A surface that mixes aromatic and aliphatic side chains with charged ones poses a double problem: a binder must cover the greasy groups without cutting the charges off from water or a partner. The target here, a putative deoxycytidylate deaminase-like protein from Tenebrionidae, presented such a site to a 63-residue helical minibinder. Every structure and binding outcome below was computed, not measured.

Target sequence: MNSSDNKLAKTNGLCLSVKNEKRSDYLEWDEYFMAMTFLELRRGAPGHNNNAAIILNQRKIIISMANSCLDTNKHELHTSHAEYKALQKIQEGNVMYTTSFPCDKCAEAIAQAGIKEIVFYQNNTDDNIAKELCDKYGITYRQFNTKKKRIELDFSQFCDD

Starting binder: DEELADFILMMALLAQALATPPLLEHIRSMRERARYEARDLSEASRRRIERIFDRLEELARAQ

This is the structural model for those sequences.
């Protein structure tokens, strides 16, 4: 065991924790990307029906992140949804992670952008129109599932005095 | 701008928690995004962000 963590403890002014012990709760890739999606959700303004989405390319690089900023004095058009906003100005998108399953119009936009897979946390809709559209366009979708009930993040490693 | 710095710090913390060590490519991609998002912040804030990513790249290389 080469504990390179001890060699990396010297950081000027940064409080990154470099413990020489392995965590028992490391994240898998799905857990990591879904956690990143929930971080994007927390960046958004509080409100009803908030959502967030991220898009990866084929190399698992996050190329877009967006949240819904529901300033809802008007009809909720799909163009204000996180999925639609994340699709703007991207190329070579492959996988979308989203906190809620997309609506039907966002599913069409997802297909048009060439996204191949959707990983969603929850589905708050009672109908299957968006799922049928995904089936029609050959987009796979799967609900995020994890055996972890919680993961602990210790911010003291990043700037605690 | 403090909220943006905190968001970037949380992203860095999550990357450190991956079971598979993050590829240097992933960290560099995050770094370029953070530079773009922080381009209009103060020089002090941008330097803090650079130091965070310097540290993450060191950890990734050591694995």
């Amino acid at each position: 065991m080469n504990s390179s963590d001890n060699k990396l403890a010297k950081t000027n002014g940064l409080c990154l924790s470099v413990k020489n012990e392995k965590r028992s709760d490391y994240l898998e890739w799905d857990e990591y990307f879904m956690a990143m999606t929930f971080l994007e959700l927390r960046r958004g303004a509080p409100g009803h029906n908030n959502n967030a989405a991220i898009i990866l390319n084929q190399r698992k690089i996050i190329i877009s992140m967006a949240n819904s900023c529901l300033d809802t004095n008007k009809h909720e058009l799909h163009t204000s949804h996180a999925e639609y906003k994340a699709l703007q100005k991207i190329q070579e998108g492959n996988v979308m992670y989203t906190t809620s399953f997309p609506c039907d119009k966002c599913a069409e936009a997802i297909a048009q952008a060439g996204i191949k897979e959707i990983v969603f946390y929850q589905n708050n809709t009672d109908d299957n129109i968006a799922k049928e559209l995904c089936d029609k366009y050959g987009i796979t979708y799967r609900q995020f599932n994890t055996k972890k009930k919680r993961i602990e993040l210790d911010f003291s490693q990043f700037c605690d005095d | 701008d403090e909220e943006l710095a905190d968001f970037i710090l949380m992203m860095a913390l999550l990357a450190q928690a991956l079971a598979t060590p993050p590829l240097l490519e992933h960290i560099r991609s995050m770094r370029e995004r953070a530079r773009y998002e922080a381009r209009d912040l103060s020089e002090a804030s941008r330097r803090r962000i650079e130091r965070i990513f310097d540290r993450l790249e060191e950890l990734a290389r050591a694995q």

Each candidate was built on the incumbent, the best design so far, and compared with it. Residues belong to the binder unless marked as the target's. The starting design could not be placed reliably on the target, so its residues had no assignable contacts.

The first candidate had phenylalanine in place of loop residue Leu18, with tyrosine in place of Arg48 and valine in place of Arg55 in helix 3. With these substitutions, the binder may well have bound less avidly, by the model's estimate. Its placement remained uncertain, and no single substitution could be blamed.

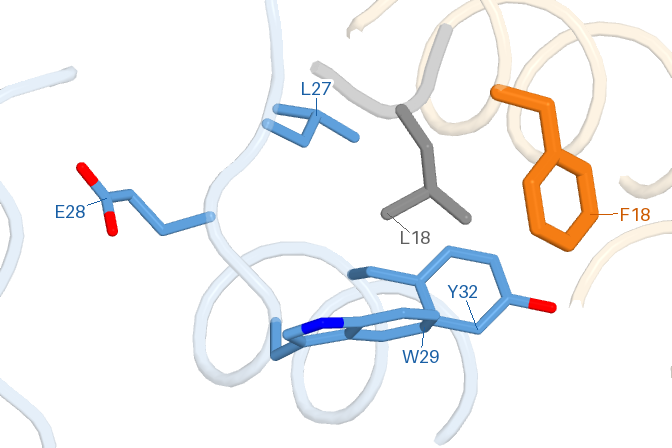
Phenylalanine in place of Leu18 near target Trp29 and Tyr32, with the old side chain gray, the new one orange and target residues blue. Only one of the repeated predictions is pictured each time, with dashes for its possible hydrogen bonds; the description keeps to bonds found in a majority of the models.

Next came aspartate in place of Phe7 and phenylalanine in place of Met11 in helix 1, with leucine in place of Arg55. The prediction read likely looser than the incumbent. No dependable contacts explained why.

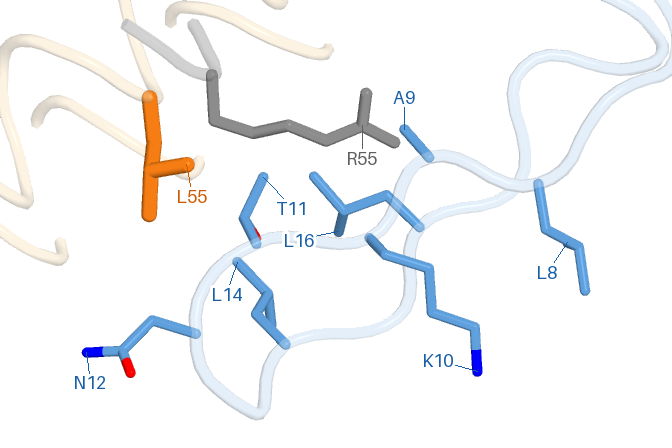
Leucine in place of Arg55, with target Leu8, Leu14 and Leu16.

Phenylalanine in place of Arg48 was tried alone. The computed outcome was no real change in binding, and the binder's position stayed unresolved.

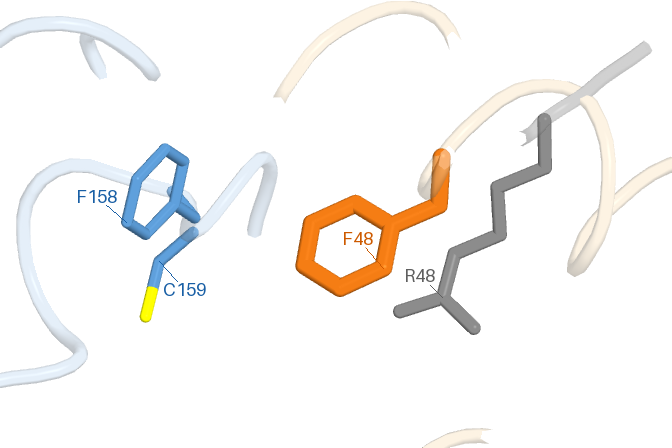
Phenylalanine in place of Arg48, with target Phe158 and Cys159.

Lysine in place of Ala12 added a long, charged side chain to helix 1. In silico, affinity declined relative to the incumbent, with no trustworthy structure to suggest a cause.

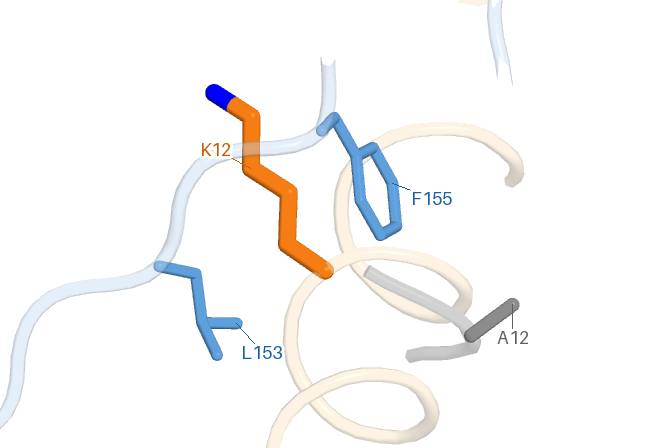
Lysine in place of Ala12, the old binder laid onto the new pose, with target Leu153 and Phe155.

Glycine in place of Thr20 removed a side chain from the loop after helix 1. According to the model, this likely had no effect on binding. No settled orientation emerged.

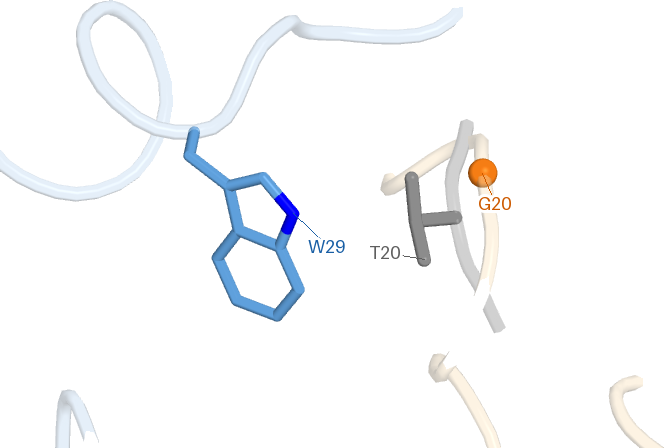
Glycine in place of Thr20, with target Trp29.

With glutamine in place of Leu13, a polar substitution in helix 1, the modelled binder may well have bound just as before. Where it sat remained unclear.

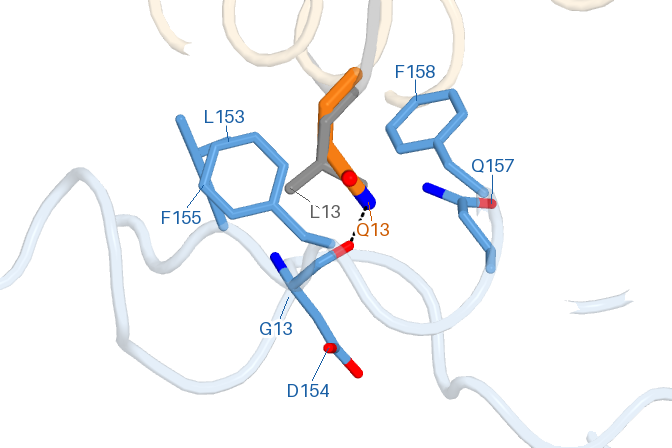
Glutamine in place of Leu13, with target Leu153, Phe155 and Phe158.

Leucine in place of Met11 kept that position hydrophobic but added a branch. The candidate was predicted to be likely on par with the incumbent, and was likewise hard to place.

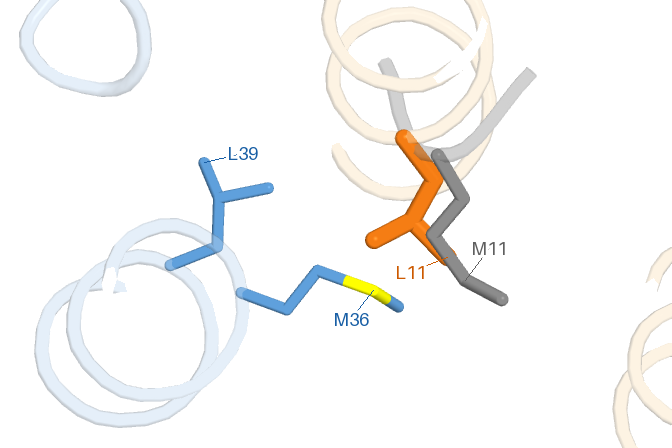
Leucine in place of Met11, with target Met36 and Leu39.

Glutamine in place of Phe7 exchanged a ring for an amide. The computed outcome was a loss of binding. No contacts could be assigned, though both candidates with a polar residue here had fared worse, hinting that the ring mattered.

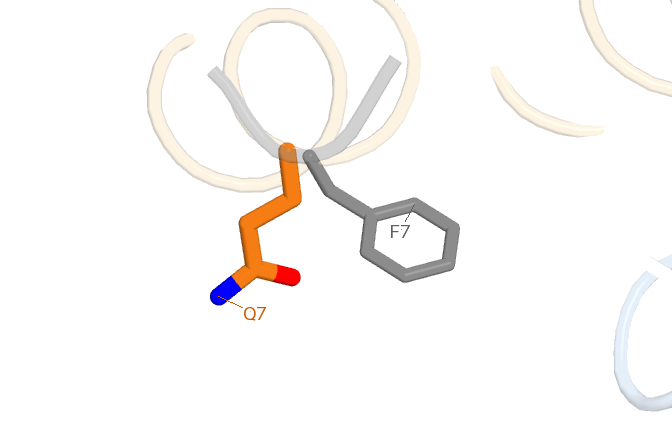
Glutamine in place of Phe7, the old binder laid onto the new pose, with no target residue close enough to draw.

Glutamate in place of Leu9 put an acid on helix 1. In silico, affinity matched that of the incumbent, still the starting design, and the complex remained ill defined.

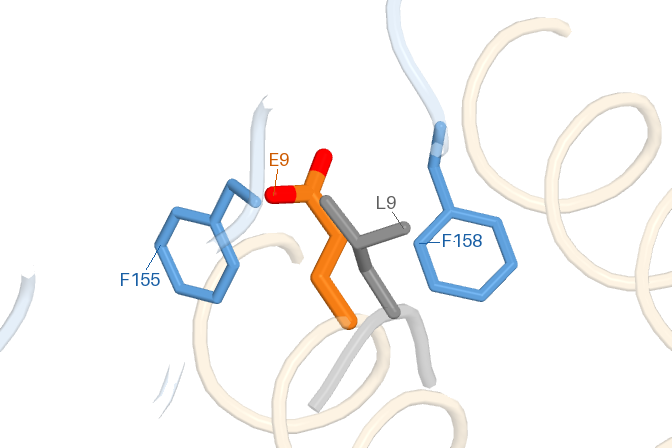
Glutamate in place of Leu9, with target Phe155 and Phe158.

Glutamate in place of Pro22 altered the loop leading into helix 2. By the model's account, this likely enhanced binding, and the candidate became the incumbent. The binder now had an interpretable position on the target, although Glu22 made no lasting contact with it. The effect was presumably indirect: removing proline's backbone constraint may have let the neighboring segments settle.

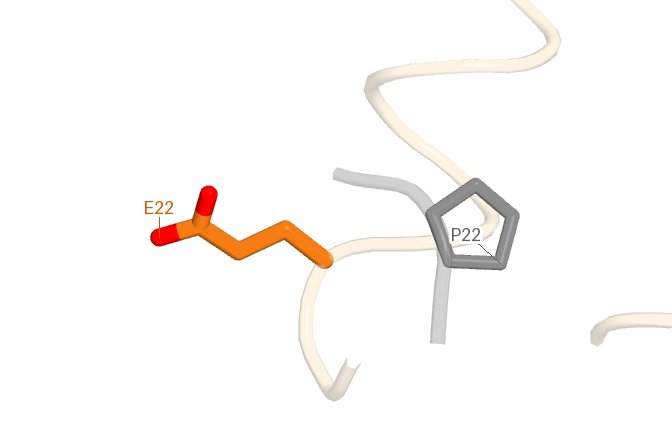
Glutamate in place of Pro22, with no target residue close enough to draw.

On this background, lysine went in place of Leu13, which had rested against target Phe155 and Phe158. With it, the modelled binder may well have bound far less avidly. The defined placement vanished, probably because a charge is costly to bury against these hydrophobic rings. Glutamine had been tolerated here, but in a design with no clear interface to lose.

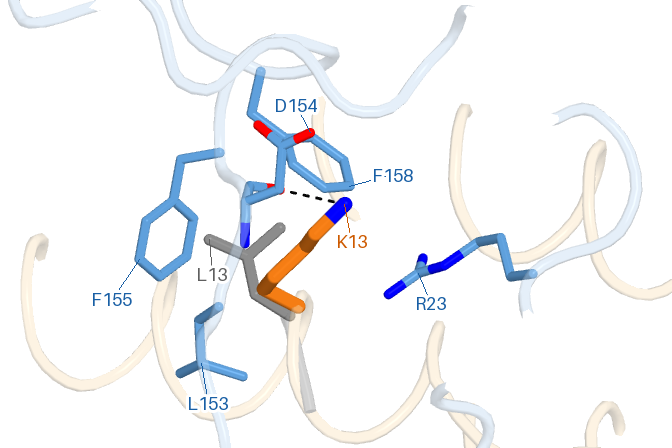
Lysine in place of Leu13, with target Leu153, Phe155 and Phe158.

Lysine in place of Leu13 was then combined with methionine in place of Leu18 and phenylalanine in place of Met30. Leu18 had lain against target Trp29 and Tyr32, while Met30, in helix 2, grazed target Tyr32 and Met36. The prediction read likely much looser than the incumbent. Again the binder could not be located reliably. The lysine alone could account for that, so the other substitutions could not be judged.

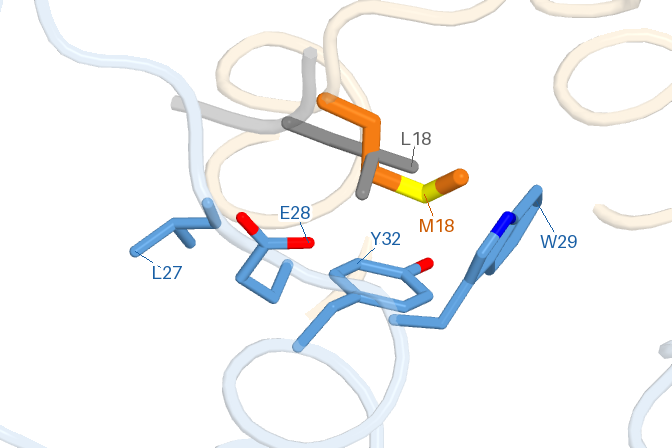
Methionine in place of Leu18, with target Trp29 and Tyr32.

Arginine went in place of Met11, which had touched target Met36 and Met65. The computed outcome was a large gain in binding, and Arg11 joined Glu22 in the incumbent. It kept both methionine contacts and reached target Leu39, despite the like charge of target Arg43 nearby. Phe7 shifted from target Leu39, Glu40 and Met65 to target Arg42, and Arg33 of helix 2 came against target Met65. Arginine's long stem plausibly preserved methionine's packing while its charged tip stayed solvated. Leucine and phenylalanine had been tried here only before the interface took shape, so they offered no fair comparison.

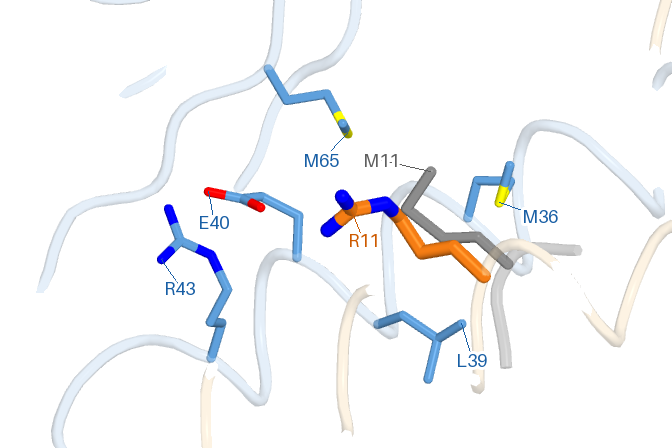
Arginine in place of Met11, with target Met36, Leu39, Glu40, Arg43 and Met65.

Isoleucine went in place of Phe7, whose ring now lay against target Arg42 and Arg43. In silico, affinity declined sharply. Ile7 touched both arginines and also target Leu39, but His26 lost target Trp29 and Met30 lost target Met36. A flat ring may suit the arginines better than a branched or polar group does, consistent with all three replacements tried here.

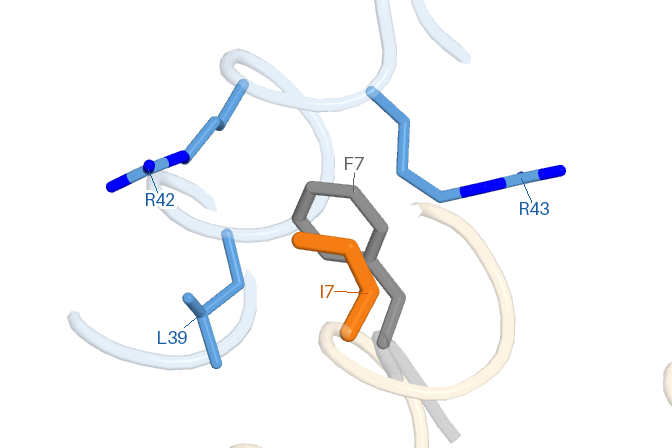
Isoleucine in place of Phe7, with target Leu39, Arg42 and Arg43.

Tyrosine went in place of Gln16, a helix 1 residue whose backbone hydrogen-bonded to target Arg23. According to the model, this likely diminished binding greatly. The hydrogen bond survived, Phe7 gained target Leu39, Ala15 gained target Tyr32, and Met30 lost target Met36. These small shifts did not explain so large a drop.

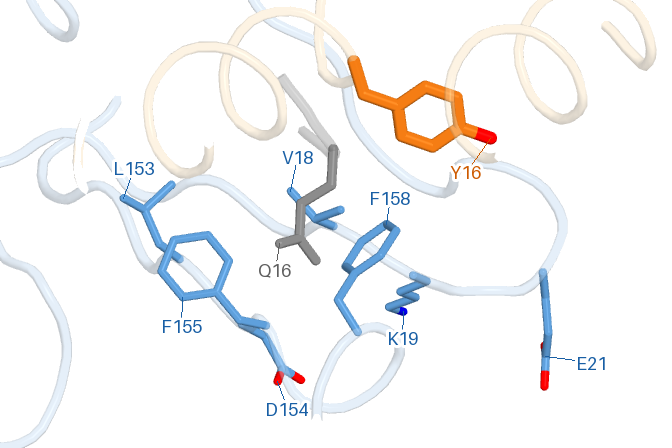
Tyrosine in place of Gln16, with target Val18, Lys19, Glu21 and Phe155.

Phenylalanine in place of Leu18 was revisited alone, at the loop's contact with target Trp29 and Tyr32. With it, the modelled binder may well have bound far less avidly. No reliable arrangement remained. The ring was perhaps too bulky there, and since the methionine candidate had also lost, albeit with other substitutions, leucine's particular shape may have mattered.

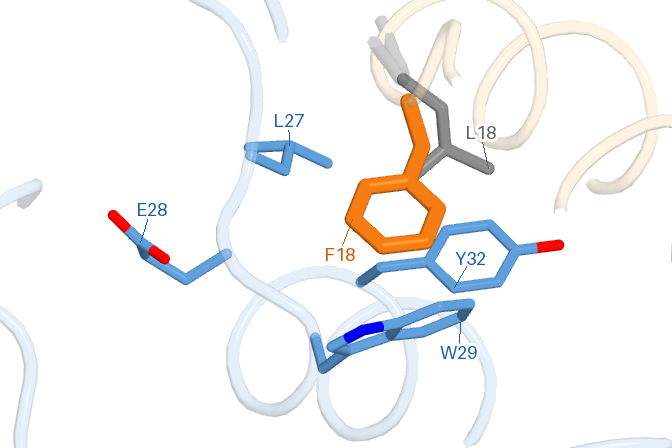
Phenylalanine in place of Leu18, with target Leu27, Trp29 and Tyr32.

Another candidate had arginine in place of Ala19, serine in place of Arg51 and valine in place of Leu56. Ala19, in the loop, had touched target Tyr26; in helix 3, Arg51 had brushed target Asp161 and Leu56 had leaned on target Phe158. The prediction read likely far looser than the incumbent, and the placement became uncertain. Crowding at the tyrosine or poorer coverage of the phenylalanine were plausible causes, but could not be separated.

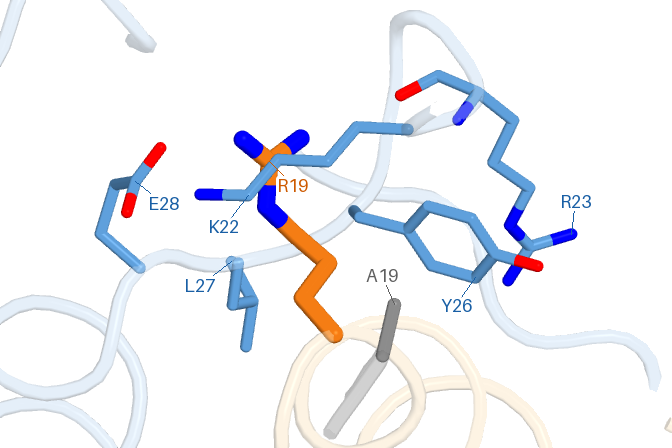
Arginine in place of Ala19, the variant laid onto the earlier design's pose, with target Arg23, Tyr26 and Leu27.

Serine went in place of His26, which had reached from helix 2 to target Trp29, Tyr32 and Phe33 and hydrogen-bonded to that tyrosine. The computed outcome was a large loss of binding, leaving no credible pose. Serine was probably too short to supply either the ring packing or the hydrogen bond.

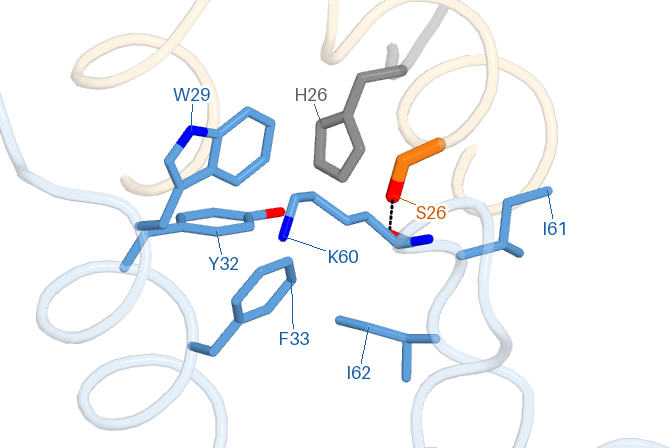
Serine in place of His26, with target Trp29, Tyr32 and Phe33.

Helix 1 then received glycine in place of Ala12, valine in place of Leu13 and leucine in place of Ala17. Ala12 had lacked a persistent target partner, Leu13 had touched target Phe155 and Phe158, and Ala17 had met target Leu27 through packing and a hydrogen bond between backbones. In silico, affinity improved greatly over the incumbent, and all three substitutions were kept. Val13 retained both rings and added target Leu153, Leu17 preserved both interactions with target Leu27, and Gly12 still had no regular contact. Leu9 gained target Phe155 and Phe158, and Leu14 traded target Leu39 for target Leu27, while Met30 lost target Met36 and Ile52 lost target Phe158. Redistributing bulk may have seated the helix better, but no substitution could be credited alone.

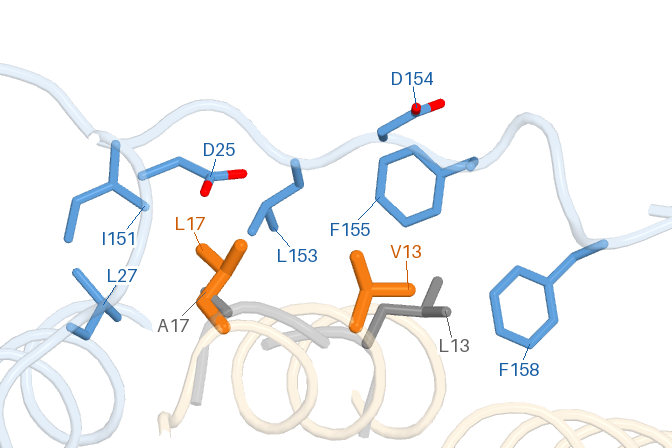
Leucine in place of Ala17 and valine in place of Leu13, with target Leu27, Leu153, Phe155 and Phe158.

That candidate was the best overall, predicted to bind far better than the start and modelled with a confident interface. It carried Arg11, Gly12, Val13, Leu17 and Glu22.

Final binder: DEELADFILMRGVLAQLLATPELLEHIRSMRERARYEARDLSEASRRRIERIFDRLEELARAQ

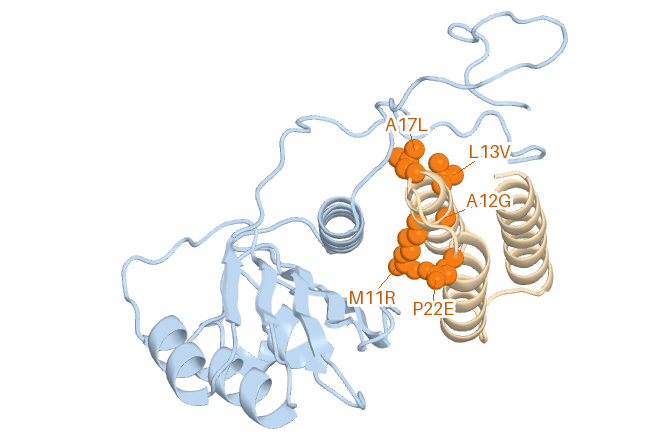
The whole final complex, with the target pale blue, the binder pale orange and side chains that differ from the start as orange spheres.

Against this target, the predictions favored a hydrophobic face on helix 1. Leu9, Met10 and Val13 together covered target Leu153, Phe155 and Phe158, helped at the last ring by Leu56 and Leu59, while Leu14 and Leu17 met target Leu27. They also favored an aromatic ring at position 7 against target Arg42 and Arg43, and arginine at position 11, which lay across two target methionines and, in the final design, formed a salt bridge with target Glu40.

Around target Trp29 and Tyr32, the preference was for leucine at position 18 and a hydrogen-bonding histidine at position 26, with glutamate rather than proline at position 22 between them. Polar contacts not tested individually completed the interface: Glu25 with target Arg59, Arg33 with the backbone of target Ile63, and Arg55 with target Gln157. The predictions argued against lysine at position 13, large aromatics at positions 16 and 18, and removing the rings of Phe7 or His26.